The target is a bacterial FAS1-like dehydratase domain-containing protein, and the sequence shown may be a single domain of it. Its binding site consists of an exposed strand edge and the loops and helices around it.

Target sequence: MIDRSFIGHVFDPFTVEVEKGRIRFFARTIGETNPVFTDEAAARAAGYASLPLPPTQLFCLEMDGPDPFLFFNRLGLDFARLLHGEQSFAYQRVVCAGERLTFTQTVADIYDKKNGALEFVLRETAVDDEAGRRVADLKSTLVIRNG

The starting design is a 73-residue minibinder: MSSKEYEYVAEIEPINDELGFHWEATVTVREKQNGNWMPIFMKTWLWETEEEALSKARKFGEEYIKEKLKKEN

A model of the two together, with the target as the first chain:
Amino acid sequence: MIDRSFIGHVFDPFTVEVEKGRIRFFARTIGETNPVFTDEAAARAAGYASLPLPPTQLFCLEMDGPDPFLFFNRLGLDFARLLHGEQSFAYQRVVCAGERLTFTQTVADIYDKKNGALEFVLRETAVDDEAGRRVADLKSTLVIRNG
Amino acid sequence: MSSKEYEYVAEIEPINDELGFHWEATVTVREKQNGNWMPIFMKTWLWETEEEALSKARKFGEEYIKEKLKKEN
């Protein structure tokens, strides 16, 4: 059983730079054909400062921190027992290449179902720009099978 | 002032794991920005049936856009 005293714990924030090469690669990987995501001239013509970040890439950038497994290891989560969970994101504004984003992860809730056979960890991640303004909110529900 | 344009896509995918057979519904909401559709929201859910997955996702997408437009008035 995951320690419930972690509810409300805030992990040390980490910063990731949004890089053009990563945006181009991610866009190709997911089959995105809109040139706004790969051609900087097209992006600027559409009114962006540089290549806009595809929203789902934030989950990948969240794993680009200096210790991508810290959240899991601190809670004692066994990767062999992780099951498919739920995710969401909400953008406050579009983020472009060249920006630096700070990710702050919080354990928002820990609960179980089926008498502890399934445990759930709700991770909420605040994504802020260099001015401290919120640019996105990420949510992930991690599902752990105990039995 | 002209209203912002929104669209949503509801997609479902079967999931078969140690807990059995489930349906993942994904709703993506896009906003039209300077002639391009830009995703601004995404959420996934797990449901027991295909009908629930699709019905709930469509209802959510429609209500999300309705609330966005309501706030612009």

The binder's third strand lies alongside the target's strand, with binder I40, M42 and T44 making backbone hydrogen bonds to target Y91, F89 and Q87. Each step makes one or two swaps in the parent, meaning the best design so far. All structures and changes in binding are computed predictions, and none has been checked by experiment.

## Step 1: W47E

Binder W47, on the third strand, has no steady contact with the target. Given W47E, the model expects improved binding, and this variant becomes the parent.

E47 has no steady contact either. Nearby, binder W45 now packs on target E86, while binder L46 loses its backbone hydrogen bond to that residue. These shifts do not clearly explain the gain.

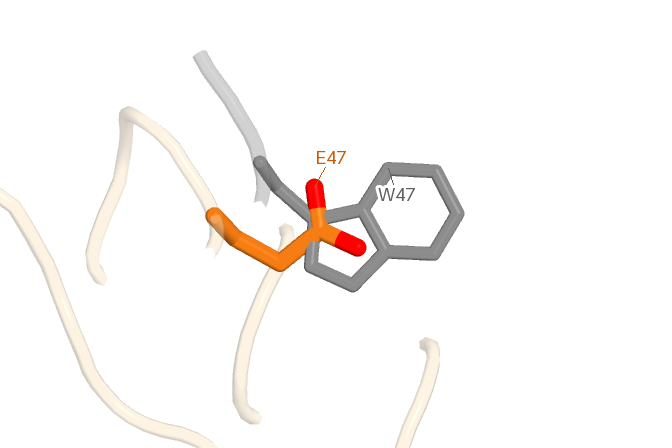
W47E, with the old side chain gray and the new one orange; target residues, blue in other close-ups, are too distant to be drawn. Each close-up shows one of several predicted models, with close polar atoms joined by dashes; the text follows the consensus of the predictions, so the two can differ.

## Step 2: E18R and N36R

Binder E18, in a loop, forms a salt bridge with target R145, and N36 on the third strand grazes target A46. As far as predicted binding goes, changing both to arginine is about neutral, so the parent stays.

R18 trades the salt bridge for hydrogen bonds to the backbone of target A80 and L82, while R36 only brushes target N34, A46 and Y48. The salt bridge may be dispensable, or the new bonds may compensate.

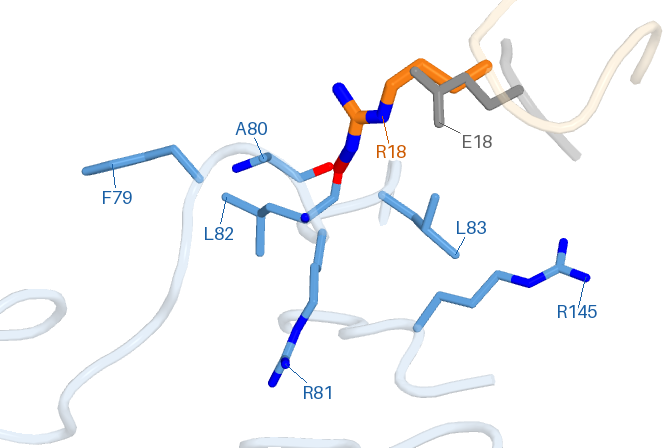
E18R, with target F79, A80, R81, L82, L83 and R145.

## Step 3: I40P and K43R

Binder I40 pairs its backbone with target Y91, and binder K43 rests on target S88. Compared with the parent, the double swap is predicted to be far worse and is dropped.

The model cannot place this binder on the target with confidence, so there are no new contacts to read. Proline is the likelier cause, since it lacks the amide hydrogen used in strand pairing and distorts strands, but neither swap is tested alone.

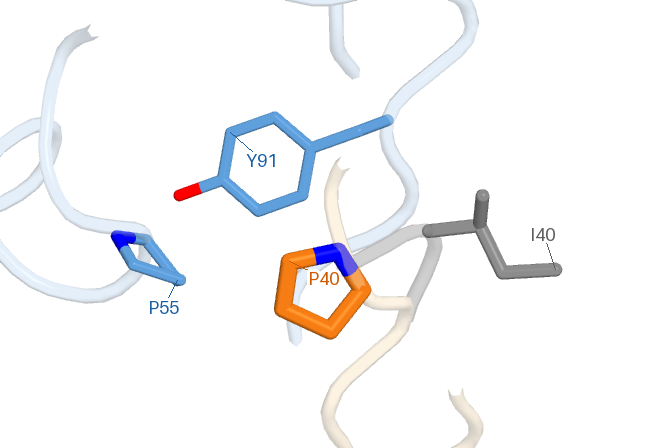
I40P, with target P55 and Y91.

## Step 4: M38W

Binder M38, on the third strand, lies against target Y48, P52 and V94. With M38W, predicted binding goes up, and the swap is carried forward.

W38 reaches target F37, P52, L53, P55, Y91 and V94. These residues form a broad, mostly nonpolar patch, which a large, flat indole ring probably covers better than a slender methionine.

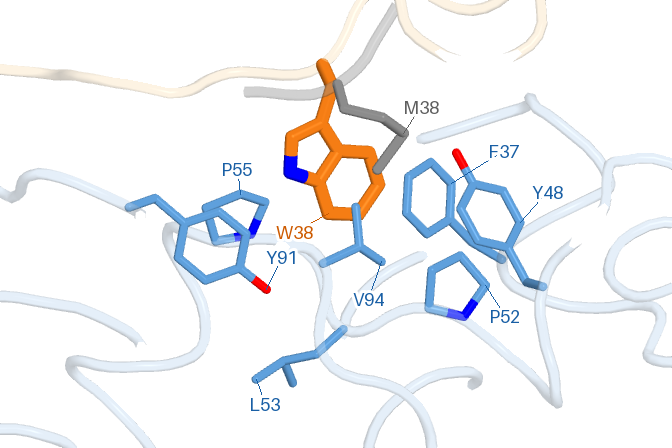
M38W, with target F37, Y48, P52, L53, P55, Y91 and V94.

## Step 5: L19F and W38A

Binder loop residue L19 touches target L83 and L118, while W38 covers the nonpolar patch. Introducing L19F and W38A lowers the computed affinity, and neither is kept.

F19 sits against target L83 and R145, and binder K43 gains a salt bridge with target E86, but A38 has no lasting contact. Uncovering the patch is the likely cost, though F19 may contribute.

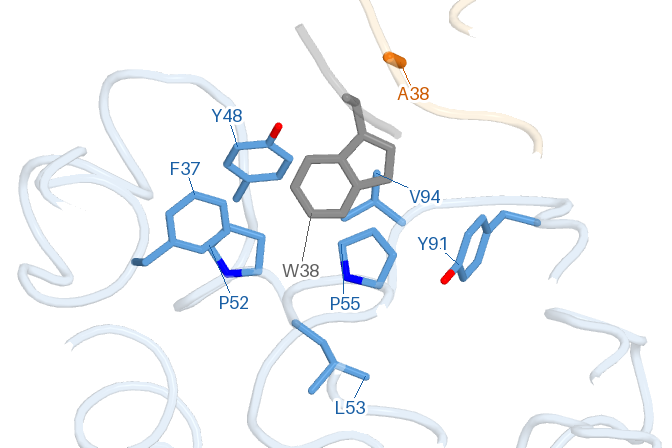
W38A, with target F37, Y48, P52, L53, P55, Y91 and V94.

## Step 6: I15Y and K43S

Binder I15, on the first strand, just reaches target H84, and K43 lies on target S88. Given I15Y and K43S, the model expects diminished binding, so the parent stands.

Y15 packs against H84, and S43 still touches S88, so the contacts show no obvious loss. Lysine's length or charge may matter, but the pair does not separate this from an effect of the tyrosine.

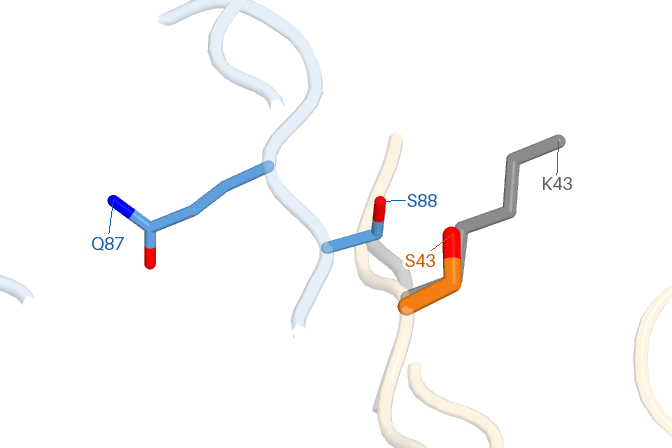
K43S, with target Q87 and S88.

## Step 7: K43T

Here binder K43, the neighbor of target S88, changes alone. For predicted binding, K43T is detrimental, and lysine stays.

T43 also touches S88, while binder W45 loses its contact with target E86. Threonine generally suits strands, so the loss suggests that lysine offers something more, perhaps a positive charge near the acidic E86.

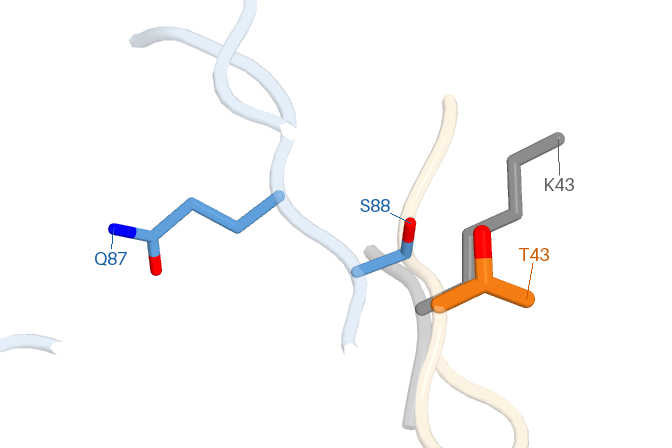
K43T, with target Q87 and S88.

## Step 8: N34Y

Binder N34 sits in a loop, in light contact with target A46 and Y48. Against the parent, N34Y is computed to be far worse and is set aside.

Y34 packs on target Y48, and binder W38 gains both packing and a hydrogen bond there. These added contacts do not explain so large a loss. One possibility is that the loop needs a backbone shape that asparagine adopts more easily.

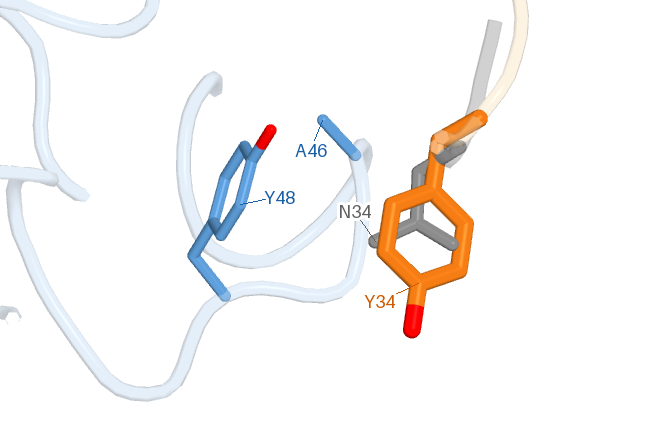
N34Y, with target A46 and Y48.

## Step 9: E18G

In the parent, binder E18 touches target L83 and R145 and forms a salt bridge with the latter. With E18G, modelled binding roughly stays put, and the parent is retained.

G18 has no side chain but hydrogen-bonds to R145 through its backbone. Together with step 2, this suggests that the salt bridge adds little, as is common for charge pairs exposed to water.

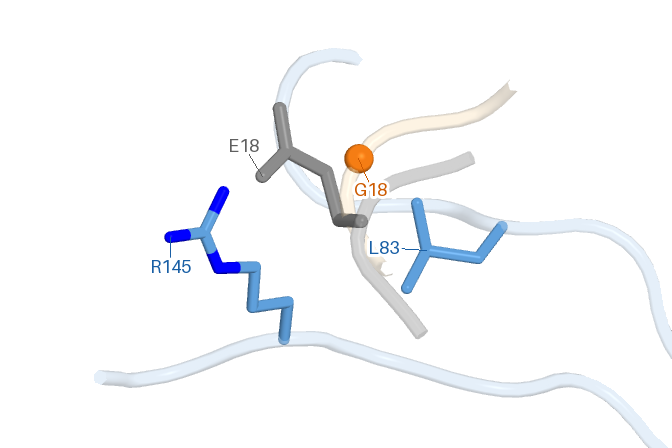
E18G, with target L83 and R145.

## Step 10: L19A and I40M

Binder L19 rests on target L83 and L118, while I40 holds target Y91 through its backbone alone. Introducing L19A and I40M raises the predicted affinity, and both enter the parent.

M40 keeps the backbone bond and adds packing on target Y91 and R93. A19 only skims L83, but nearby binder D17 gains a hydrogen bond to the backbone of target H84. Methionine's reach is a plausible reason for the gain, although the loop change may also help.

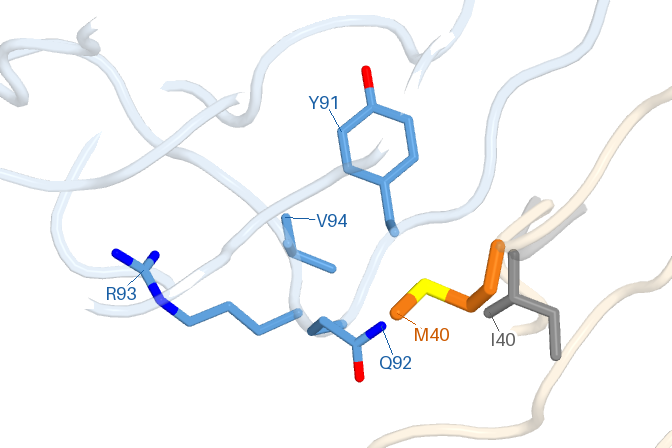
I40M, with target Y91, Q92, R93 and V94.

## Step 11: E18I and M40Q

Binder E18 pairs with target R145, and M40 lies along target Y91 and R93. Given E18I and M40Q, the model expects weaker binding, so both are discarded.

I18 hardly reaches R145, and binder D17 loses its bond to target H84. Q40 hydrogen-bonds to the backbone of Y91 but lacks methionine's packing. Since position 18 tolerated other swaps, the polar glutamine seems the likelier cause, though isoleucine could also disturb the loop.

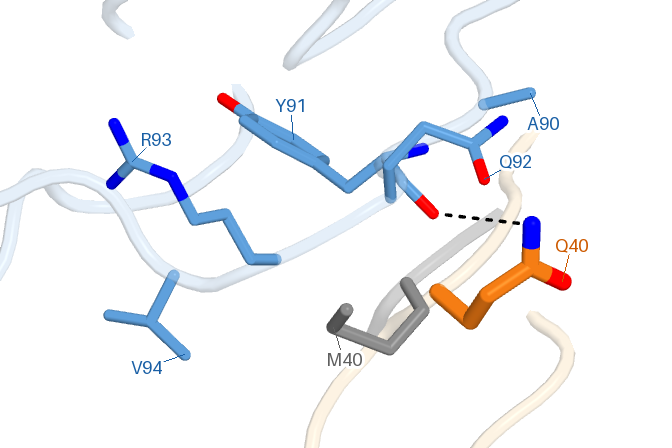
M40Q, with target A90, Y91, Q92, R93 and V94.

## Step 12: M40I

This swap returns binder M40, which packs on target Y91 and R93, to isoleucine while leaving A19 in place. As far as computed binding goes, it is detrimental, and M40 remains.

I40 keeps the backbone bond but loses that packing, even as binder W38 regains target L53 and Y91. This single swap shows that methionine itself contributes in the model, probably because its unbranched chain reaches farther.

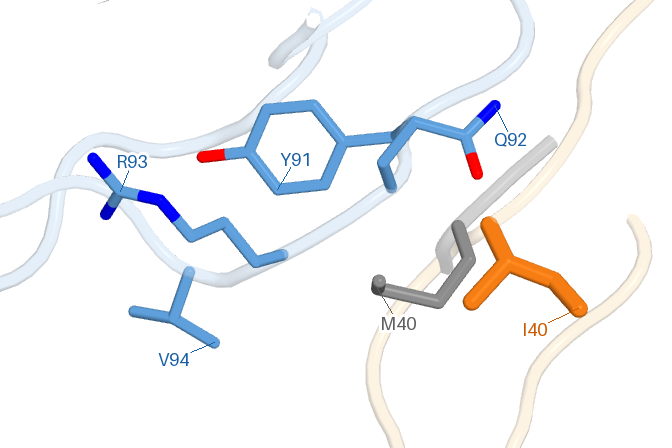
M40I, with target Y91, Q92, R93 and V94.

## Step 13: F41A

Binder F41, in the middle of the third strand, sits against target A90. Relative to the parent, F41A is predicted to be worse and is not adopted.

A41 still touches A90, but hydrogen bonds from binder D17 to target H84 and from binder T44 to target Q87 are lost. Removing the ring may shift how the binder sits along the strand.

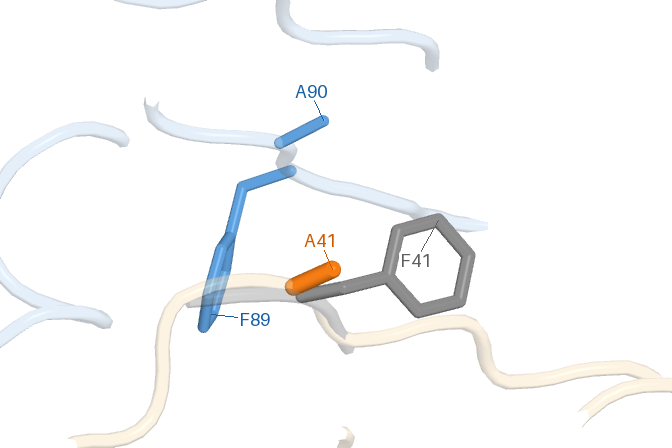
F41A, with target F89 and A90.

## Step 14: W38I and M42A

Binder W38 contacts target F37, Y48, P52, P55 and V94, and M42 packs on target F59 and F89. With W38I and M42A, predicted binding drops steeply, and the parent is unchanged.

I38 makes only glancing contact with F37, Y48 and V94. A42 keeps its backbone bond and packing with F89 but no longer reaches F59. Shrinking two nonpolar anchors probably explains the loss, though their separate shares are unknown.

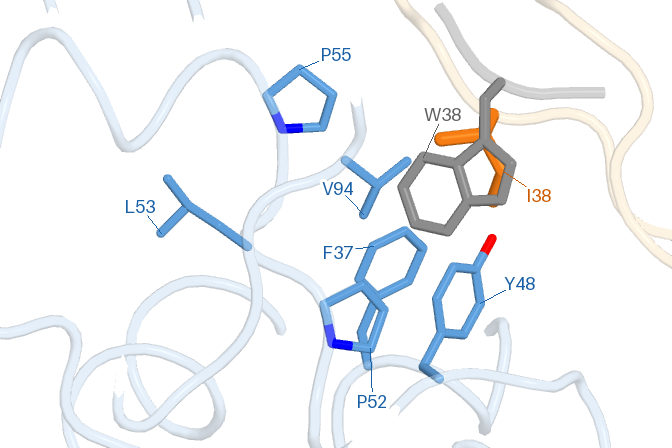
W38I, with target F37, Y48, P52, L53, P55 and V94.

## Step 15: F41A and W45F

Binder F41 touches target A90, and W45, farther along the same strand, touches target E86. Introducing F41A with W45F raises the expected affinity, making this variant the parent.

A41 stays on A90. F45 has only faint contact with E86, while binder L46 now packs on target H84, G85 and E86. Because F41A alone hurt the same parent, W45F accounts for the reversal, perhaps by letting this end of the strand settle closer. Whether it would help without A41 is untested.

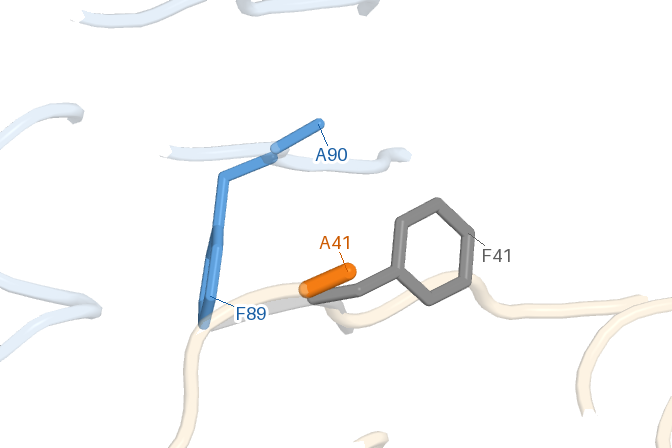
F41A, with target F89 and A90.

## Step 16: K43E

This swap reverses the charge of binder K43, which still rests on target S88. Given K43E, the model expects greatly diminished binding, so lysine is kept.

E43 hydrogen-bonds to S88, but binder T44 loses its backbone pairing with target Q87, M42 leaves target F59, and E24 loses its hydrogen bond to target H84. Repulsion from target E86 may unseat the strand, which would fit the milder losses seen with uncharged residues at position 43.

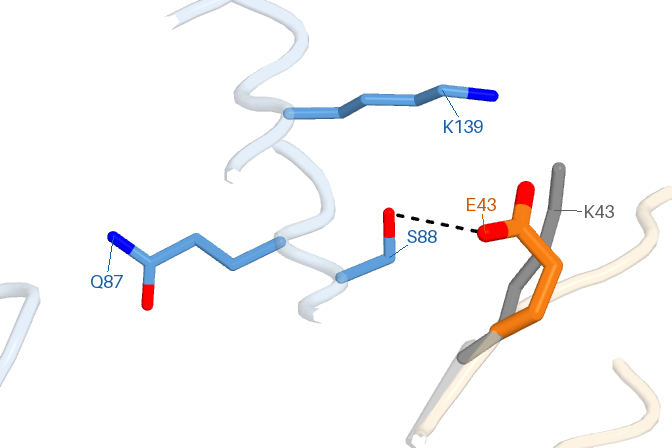
K43E, with target Q87, S88 and K139.

## Step 17: A19Q

In the current parent, binder A19 makes no consistent contact with the target. For predicted binding, A19Q is about neutral, and alanine stays.

Q19 packs on target L83 and hydrogen-bonds to the backbone of target H84. The cost of ordering a flexible, polar side chain and stripping away its water may cancel these gains.

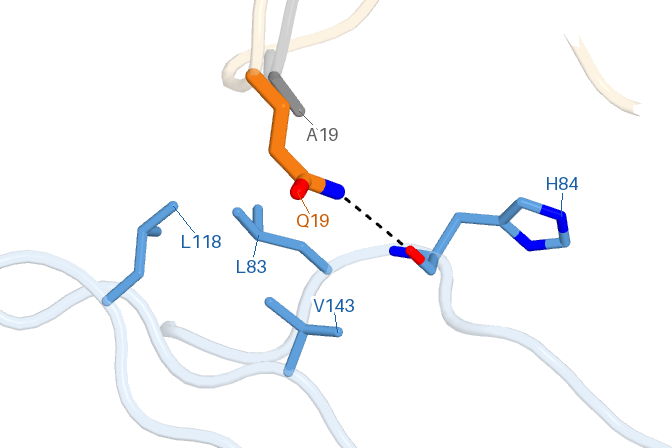
A19Q, with target L83, H84, L118 and V143.

## The final design and what the target favors

The best design in the series carries L19A, M38W, I40M, F41A, W45F and W47E. It is predicted to bind far better than the start, and its interface is modelled with confidence.

Final sequence: MSSKEYEYVAEIEPINDEAGFHWEATVTVREKQNGNWWPMAMKTFLEETEEEALSKARKFGEEYIKEKLKKEN

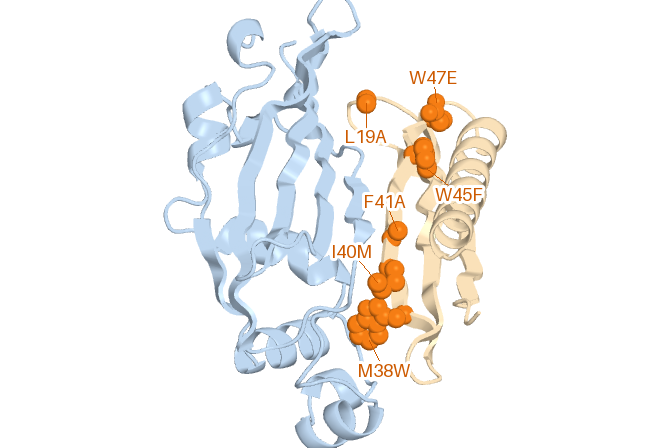
The final complex, with the target pale blue, the binder pale orange and the side chains that differ from the start as orange spheres.

The predictions favor a binder strand whose backbone at positions 40, 42 and 44 pairs with target Y91, F89 and Q87, with nonpolar side chains reinforcing the pairing. They prefer a large aromatic at 38 for the patch around target F37, P52 and V94, and a long, unbranched methionine at 40 for target Y91 and R93. Methionine at 42 reaches target F59, although its contribution is never isolated.

They also favor lysine at binder position 43, asparagine over tyrosine at 34, and glutamate over tryptophan at 47, even though E47 ends up near the like charge of target E86. Alanine at 41 is favored only alongside phenylalanine at 45. Loop positions 18 and 19 appear more tolerant.

The changes to avoid, according to the model, are proline in the paired strand, shrinking the nonpolar anchors, and a short or especially an acidic side chain at 43.